A small helical binder on the charged and greasy face of a DUF2508 family protein

How does a small protein hold on to a surface that is greasy along its middle and charged along its edges? An oily binder face suits the middle but leaves the charges unanswered; a highly charged one does the reverse. That is the problem posed by our target, a DUF2508 family protein from Ligilactobacillus saerimneri. Everything here, structures and binding outcomes alike, is computed; nothing has been measured.

Target sequence: MTKAGEGTKKEPTAIGSNIKHLQEKYSTKIEDWELIAKAHKLAIDTFDEPRDEFEMKNNAVIVSRYKLALDKIVYYKRLLAEVTDE

The binder is a minibinder of 65 residues, and we begin from this design.

Starting binder sequence: MKELLKFLLKLVQKFRETYKDGKEILDELIEILEKVIKNKKSYSKKEIKKIVEFVLDIVEEIADN

On the target, L35, I36, A39, L42, A43 and F47 form the greasy part of the site, with W33 nearby. Around them lie the acids E31, D32 and E55 and the bases K38, R65 and K72. The binder meets this surface with its first and third helices. In helix 1, L4, F7, L11 and F15 supply greasy contacts; in helix 3, E60 pairs with the target's R65. Each variant below is compared with the running best, which at first is this starting design.

Given L4->S, F7->Q, L11->M and F15->Y, all in helix 1, the model would expect binding that is much diminished. The running best stays. L4 had covered the target's L42, A43, T46 and F47, and S4 scarcely reaches the surface. Q7 keeps L35 and hydrogen-bonds to K38 but loses A39 and L42. M11 still meets L35, Y15 gains a hydrogen bond to D32, and the whole binder shifts. A likely reason is that two polar side chains replace greasy ones over a greasy patch.

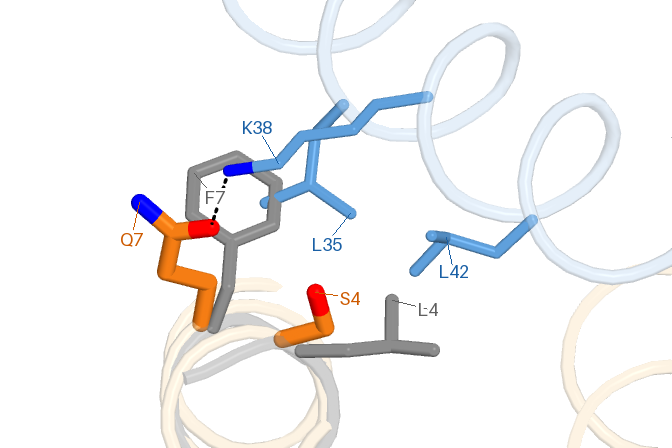
Close-up of L4->S and F7->Q near the target's L35, K38 and L42, with old side chains gray, new ones orange and target residues blue; the old binder is laid onto the new pose. Throughout, dashed lines are the polar contacts of just the one model drawn; the discussion ignores those that don't recur across predictions.

The binder is changed by Y19->H, in a loop, and V52->H, in helix 3. What follows for predicted binding is enhancement, and this variant becomes the running best. H19 keeps the hydrogen bond to the target's D32 but not the packing that Y19 had. V52 touched only F47; H52 instead lies against A39, H40 and A43 and hydrogen-bonds to H40. The wider contact of H52 may help, though the two substitutions are not separated.

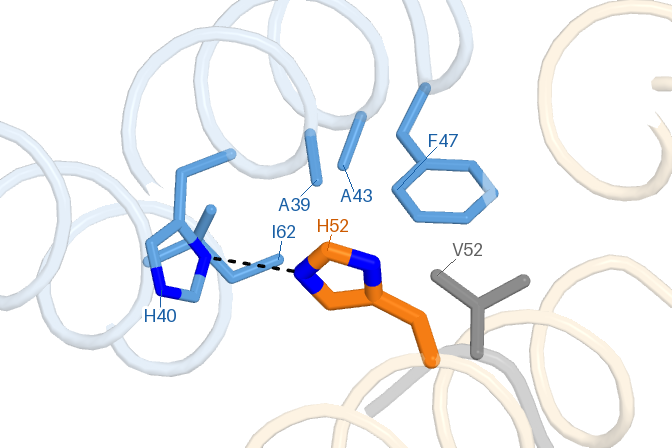
V52->H beside the target's A39, H40, A43, F47 and I62.

It is L4->A, I48->K, E53->A and E60->K whose consequences for binding are reported here: binding is predicted to worsen greatly, so the running best stands. A4 makes no steady contact where L4 had met L42, A43 and F47. K48 gives up F47 for T46 and a salt bridge with D48. E53 had hardly touched the target, and A53 does not. K60 loses everything E60 held: W33, I36, the hydrogen bond to H40 and the salt bridge with R65. The binder also shifts. Lost greasy contact and a lost ion pair both plausibly contribute.

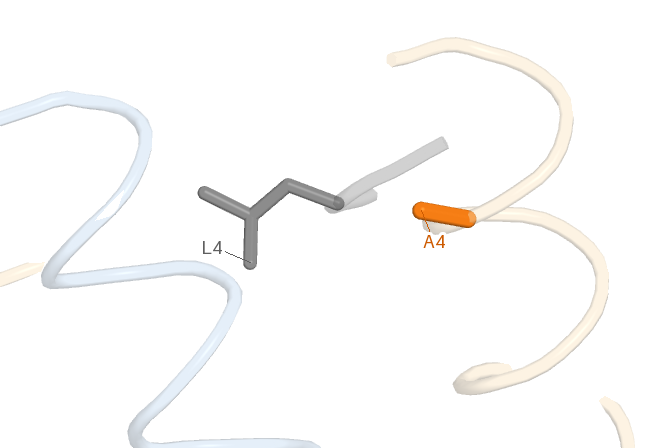
L4->A, with the old binder laid onto the new pose; no target residue is close enough to be drawn.

According to the prediction, the E3->F, K49->R, A63->L variant binds the target worse than the running best, which is kept. F3, in helix 1, finds no steady contact, where E3 had only grazed L42. In helix 3, R49 stays on F47 and adds a hydrogen bond to N59. L63 keeps its backbone hydrogen bond to K29 and its contact with W33, and adds D32 and I36. More contact at position 63 does not rescue the variant, and the contacts do not settle why.

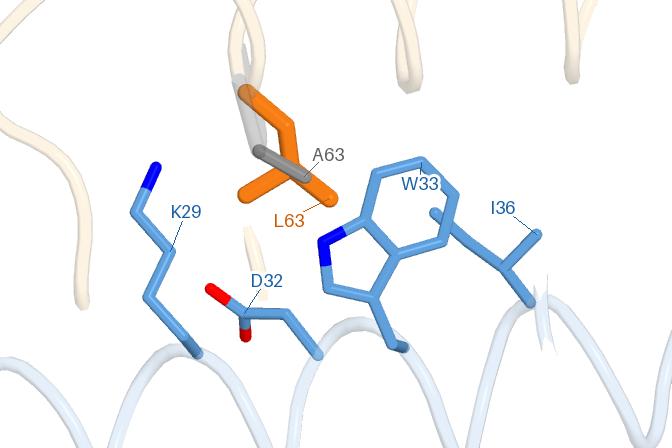
A63->L near the target's K29, D32, W33 and I36.

The binder with L11->M, K49->R and L56->I should bind the target more avidly than the running best, and it takes over that role. M11 reaches I36 and A39 as well as L35. R49 again holds F47 and hydrogen-bonds to N59. I56 keeps H40 but lets go of I36 and A39, while H52 moves from A39 and H40 to I62. The broader greasy contact of M11 is one plausible gain, but the three substitutions arrive together.

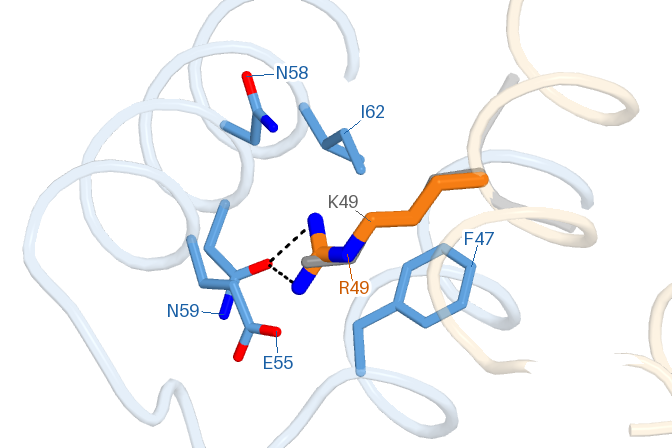
K49->R with the target's F47, E55, N58, N59 and I62.

Consequence of L4->F, F15->H and V59->L: strongly weakened binding, by prediction. The running best stays. F4 remains on L42 and A43 but loses F47. H15 keeps D32 and L35 but loses I36, and L59 only brushes I36, which V59 had packed against. Each new side chain thus gives up some greasy contact, which may explain the drop.

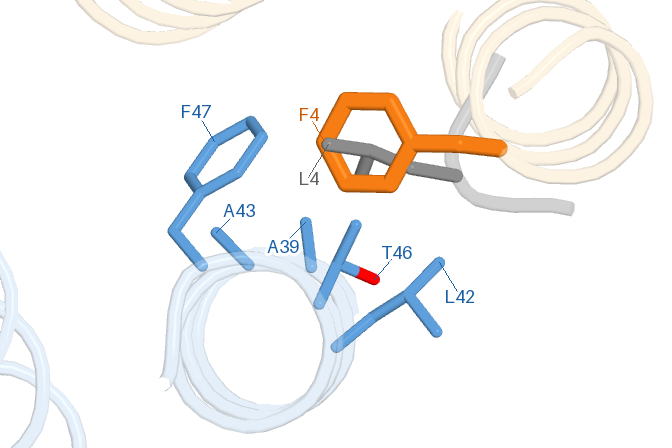
L4->F near the target's A39, L42, A43, T46 and F47.

Given E3->K, K14->R, K45->R and D64->N, the model would expect binding that is improved, and we have a new running best. K3 now packs on L42. R14 keeps L35 and adds a salt bridge with E31. R45 keeps its salt bridge with E55 and shifts from F47 to R51, a neighbor of like charge. N64 stays on W33 but gives up the salt bridge D64 had with K72. Nearby, the unchanged R49 now pairs with E55. Extra positive charge facing the target's acids is a reasonable explanation for the set as a whole.

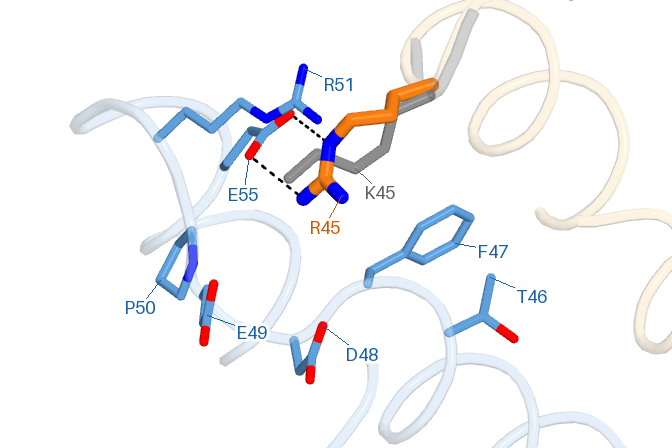
K45->R among the target's T46, F47, D48, E49, P50, R51 and E55.

The binder is changed by R45->H, H52->F and N65->K. What follows for binding is, by prediction, no clear net effect, and the running best is retained. H45 loses the salt bridge with E55 but touches F47 and R51. F52 keeps A43 and I62 and adds A39 and H40. K65, in the end loop, keeps the backbone hydrogen bond to K29. Perhaps the added greasy contact offsets the lost ion pair.

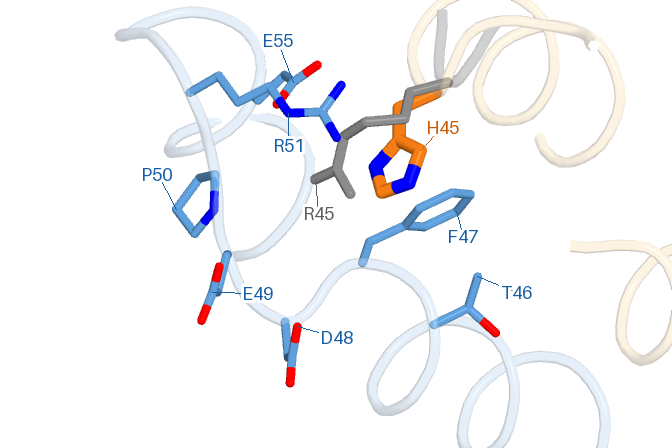
R45->H among the target's T46, F47, D48, E49, P50, R51 and E55.

It is R49->Q, V59->A, E60->M and A63->L whose consequences for binding are reported here: binding is predicted to worsen, and the running best holds its place. Q49 still touches F47 and E55 but loses the salt bridge with E55 and the hydrogen bonds to N58 and N59. A59 barely meets I36. M60 packs on W33 and R65 without E60's salt bridge or its hydrogen bond to H40. L63 adds I36. The loss of two ion pairs is a likely part of the cost.

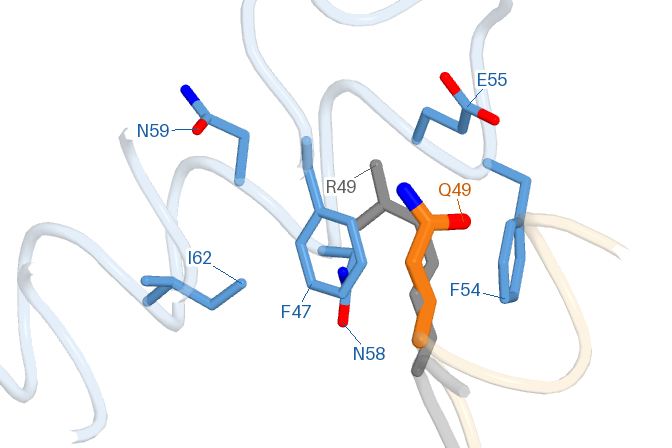
R49->Q near the target's F47, F54, E55, N58, N59 and I62.

According to the prediction, the K2->L, R14->K variant binds the target about the same as the running best, which does not change. Position 2 makes no steady contact before or after. K14 keeps L35 but drops the salt bridge with E31. Both side chains at 14 are positively charged and rest on L35, which may be why little changes.

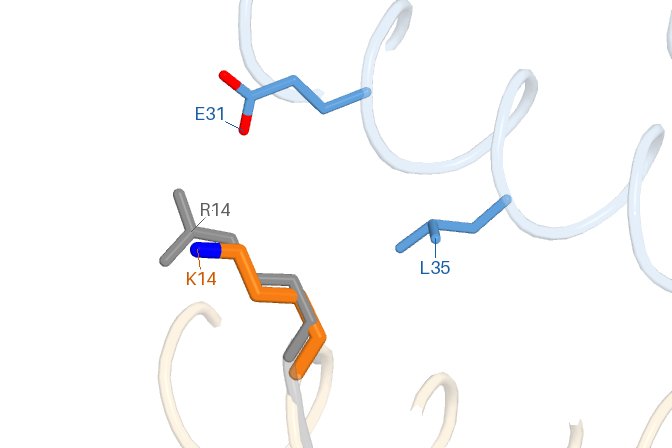
R14->K beside the target's E31 and L35.

The binder with M1->W, L4->K, H19->G and R45->M should bind the target far less avidly than the running best, which stays. W1 loses M1's contact with F47. K4 keeps L42 and gains T46 but leaves A43 and F47. G19 cannot keep the side-chain hydrogen bond to D32, and M45 loses the salt bridge with E55. A charged side chain at greasy position 4 looks costly, but so may the other losses.

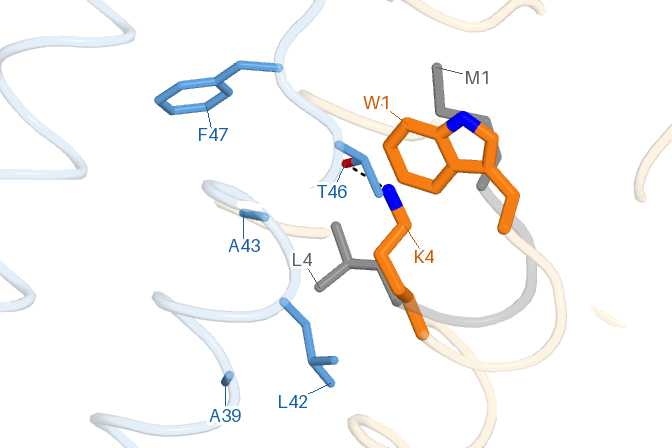
M1->W and L4->K near the target's A39, L42, A43, T46 and F47.

Consequence of R14->M, R45->H, E60->D and A63->F: much weakened binding, as predicted. The running best remains. Here the prediction cannot place the binder dependably, so no new contacts can be read. What is at stake is clear: R14 pairs with E31, R45 with E55 and E60 with R65, while A63 sits against D32 and W33. Which change does the damage remains open.

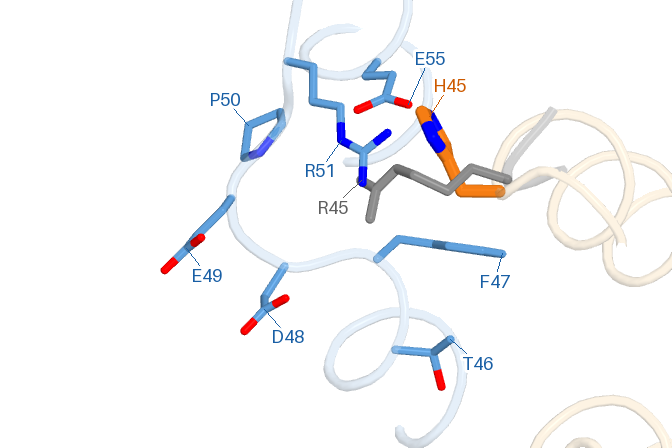
R45->H near the target's T46, F47, D48, E49, P50, R51 and E55, with the variant laid onto the earlier design's pose.

Given L4->W, F15->Q, R49->T and N65->Y, the model would expect binding that is greatly diminished, so the running best is kept. W4 retains L42, A43 and F47. Q15 only grazes D32, losing L35 and I36. T49 keeps N58 but loses F47 and the salt bridge with E55. Y65 keeps its backbone hydrogen bond to K29. Lost greasy contact at 15 and lost charge at 49 are the plainest candidates.

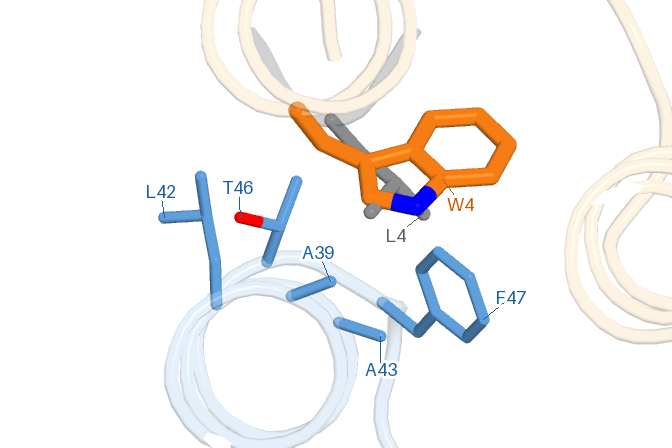
L4->W near the target's A39, L42, A43, T46 and F47.

The binder is changed by F7->Q, H19->M and A63->D. What follows for predicted binding is severe impairment, and the running best stays. Q7 loses all of F7's contacts, with L35, K38, A39 and L42. M19 no longer hydrogen-bonds to D32. D63 keeps W33 but not D32 or the backbone hydrogen bond to K29. The binder settles in a different pose, consistent with losing a large greasy side chain at position 7.

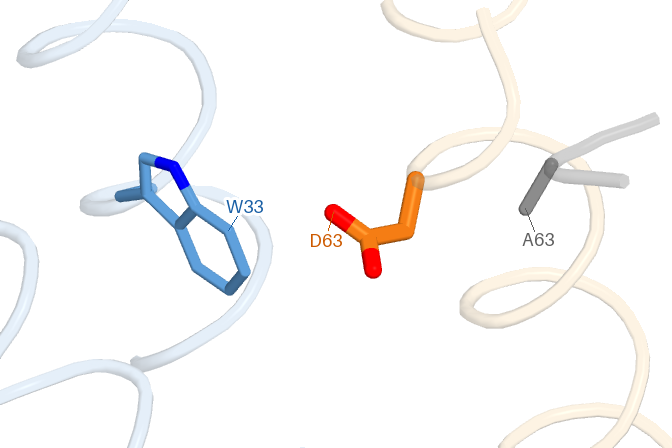
A63->D near the target's W33, with the old binder laid onto the new pose.

It is M1->W, I48->L and E60->K whose consequences for binding are reported here: binding is predicted to worsen greatly, and the running best stands. W1 scarcely touches T46 and loses F47, while L48 keeps F47. K60 still packs on W33, but it now faces R65 with like charge where E60 had formed a salt bridge. That reversal is a likely contributor.

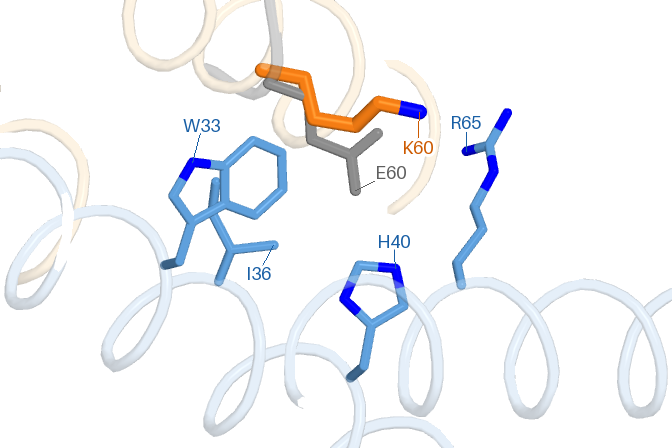
E60->K near the target's W33, I36, H40 and R65.

According to the prediction, the K10->S, K40->L, I56->L, V59->A variant binds the target no differently, to any clear degree, from the running best, which is unchanged. Positions 10 and 40 make no steady contact either way. L56 adds I36 and A39 to H40, and A59 still meets I36, while M11 lets go of A39. The greasy contact seems to be shared out differently rather than lost.

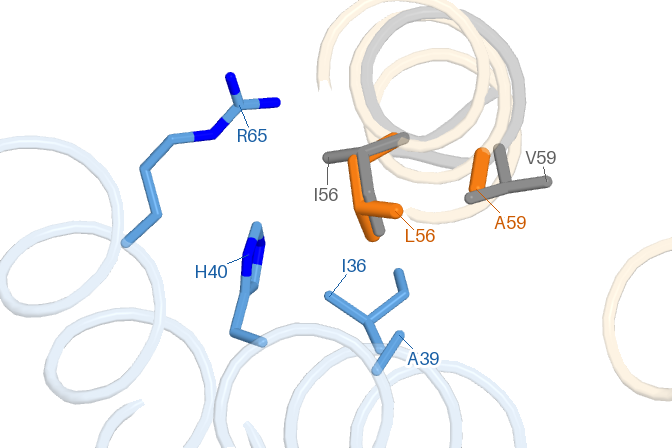
I56->L and V59->A near the target's I36, A39, H40 and R65.

The binder with M11->Q, R14->K and A63->R should bind the target far less avidly than the running best, which stays. Q11 trades L35, I36 and A39 for A43, and K14 barely touches E55. R63 forms a salt bridge with D45, but in a different overall pose. One new ion pair evidently does not make up for the rest; a polar side chain at 11 may be part of the reason.

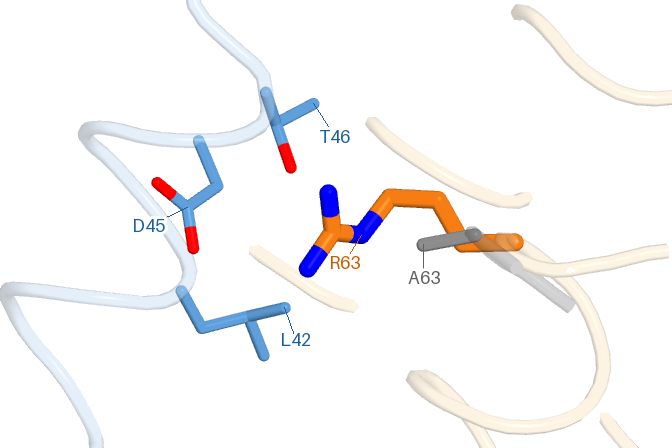
A63->R near the target's L42, D45 and T46, with the old binder laid onto the new pose.

Consequence of I56->L and V59->A: preserved binding, by prediction, with no clear gain, so the running best is not replaced. L56 again reaches I36, A39 and H40, A59 stays on I36, and M11 again loses A39. As before, contact gained at one greasy position may balance contact lost at another.

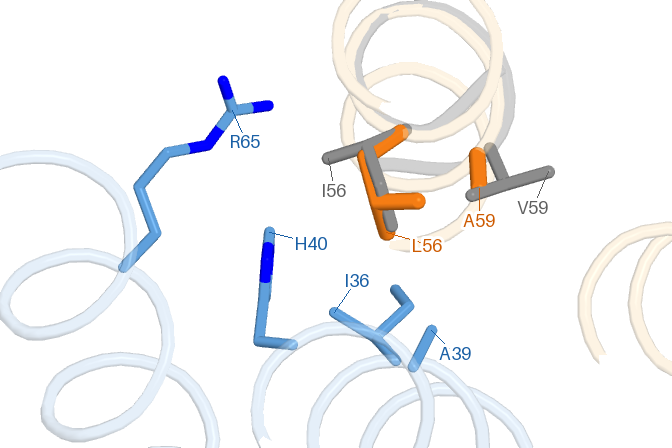
I56->L and V59->A beside the target's I36, A39, H40 and R65.

The overall best is therefore the variant that brought in K3, R14, R45 and N64, on top of H19, H52, M11, R49 and I56. It is predicted to bind far better than the starting design.

Final binder sequence: MKKLLKFLLKMVQRFRETHKDGKEILDELIEILEKVIKNKKSYSRKEIRKIHEFVIDIVEEIANN

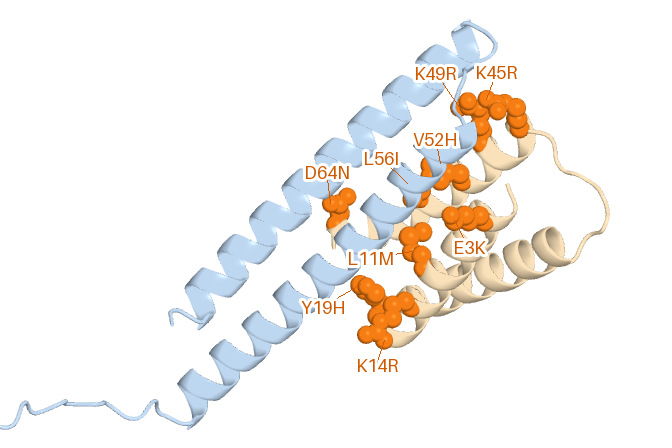
The whole final complex, target pale blue and binder pale orange, with side chains that differ from the start as orange spheres.

So what does this target want from a binder? The predictions favor a greasy stripe on helix 1: leucine at 4, phenylalanine at 7 and 15, and methionine at 11, against the target's L35, I36, A39, L42, A43 and F47. Every replacement tried at 4, 7 or 15 came in a variant predicted far worse, though always with company, so the share of each is uncertain. Polar side chains there are best avoided.

Around the stripe, charge should answer charge. Arginine at 49 suits E55 and its neighbors, and glutamate at 60 suits R65; every variant that changed E60 was predicted to be worse. A positive side chain at 14 suits the acid E31, with lysine apparently able to stand in for arginine. Histidine at 19 offers a hydrogen bond to D32. Alanine at 63 looks best left small, since leucine, phenylalanine, aspartate and arginine all appeared in losing variants.

Some positions are more forgiving: 52 accepts histidine or phenylalanine, and 56 and 59 tolerate modest changes among greasy side chains when altered together. Because most substitutions came in groups, these are preferences to test, not rules.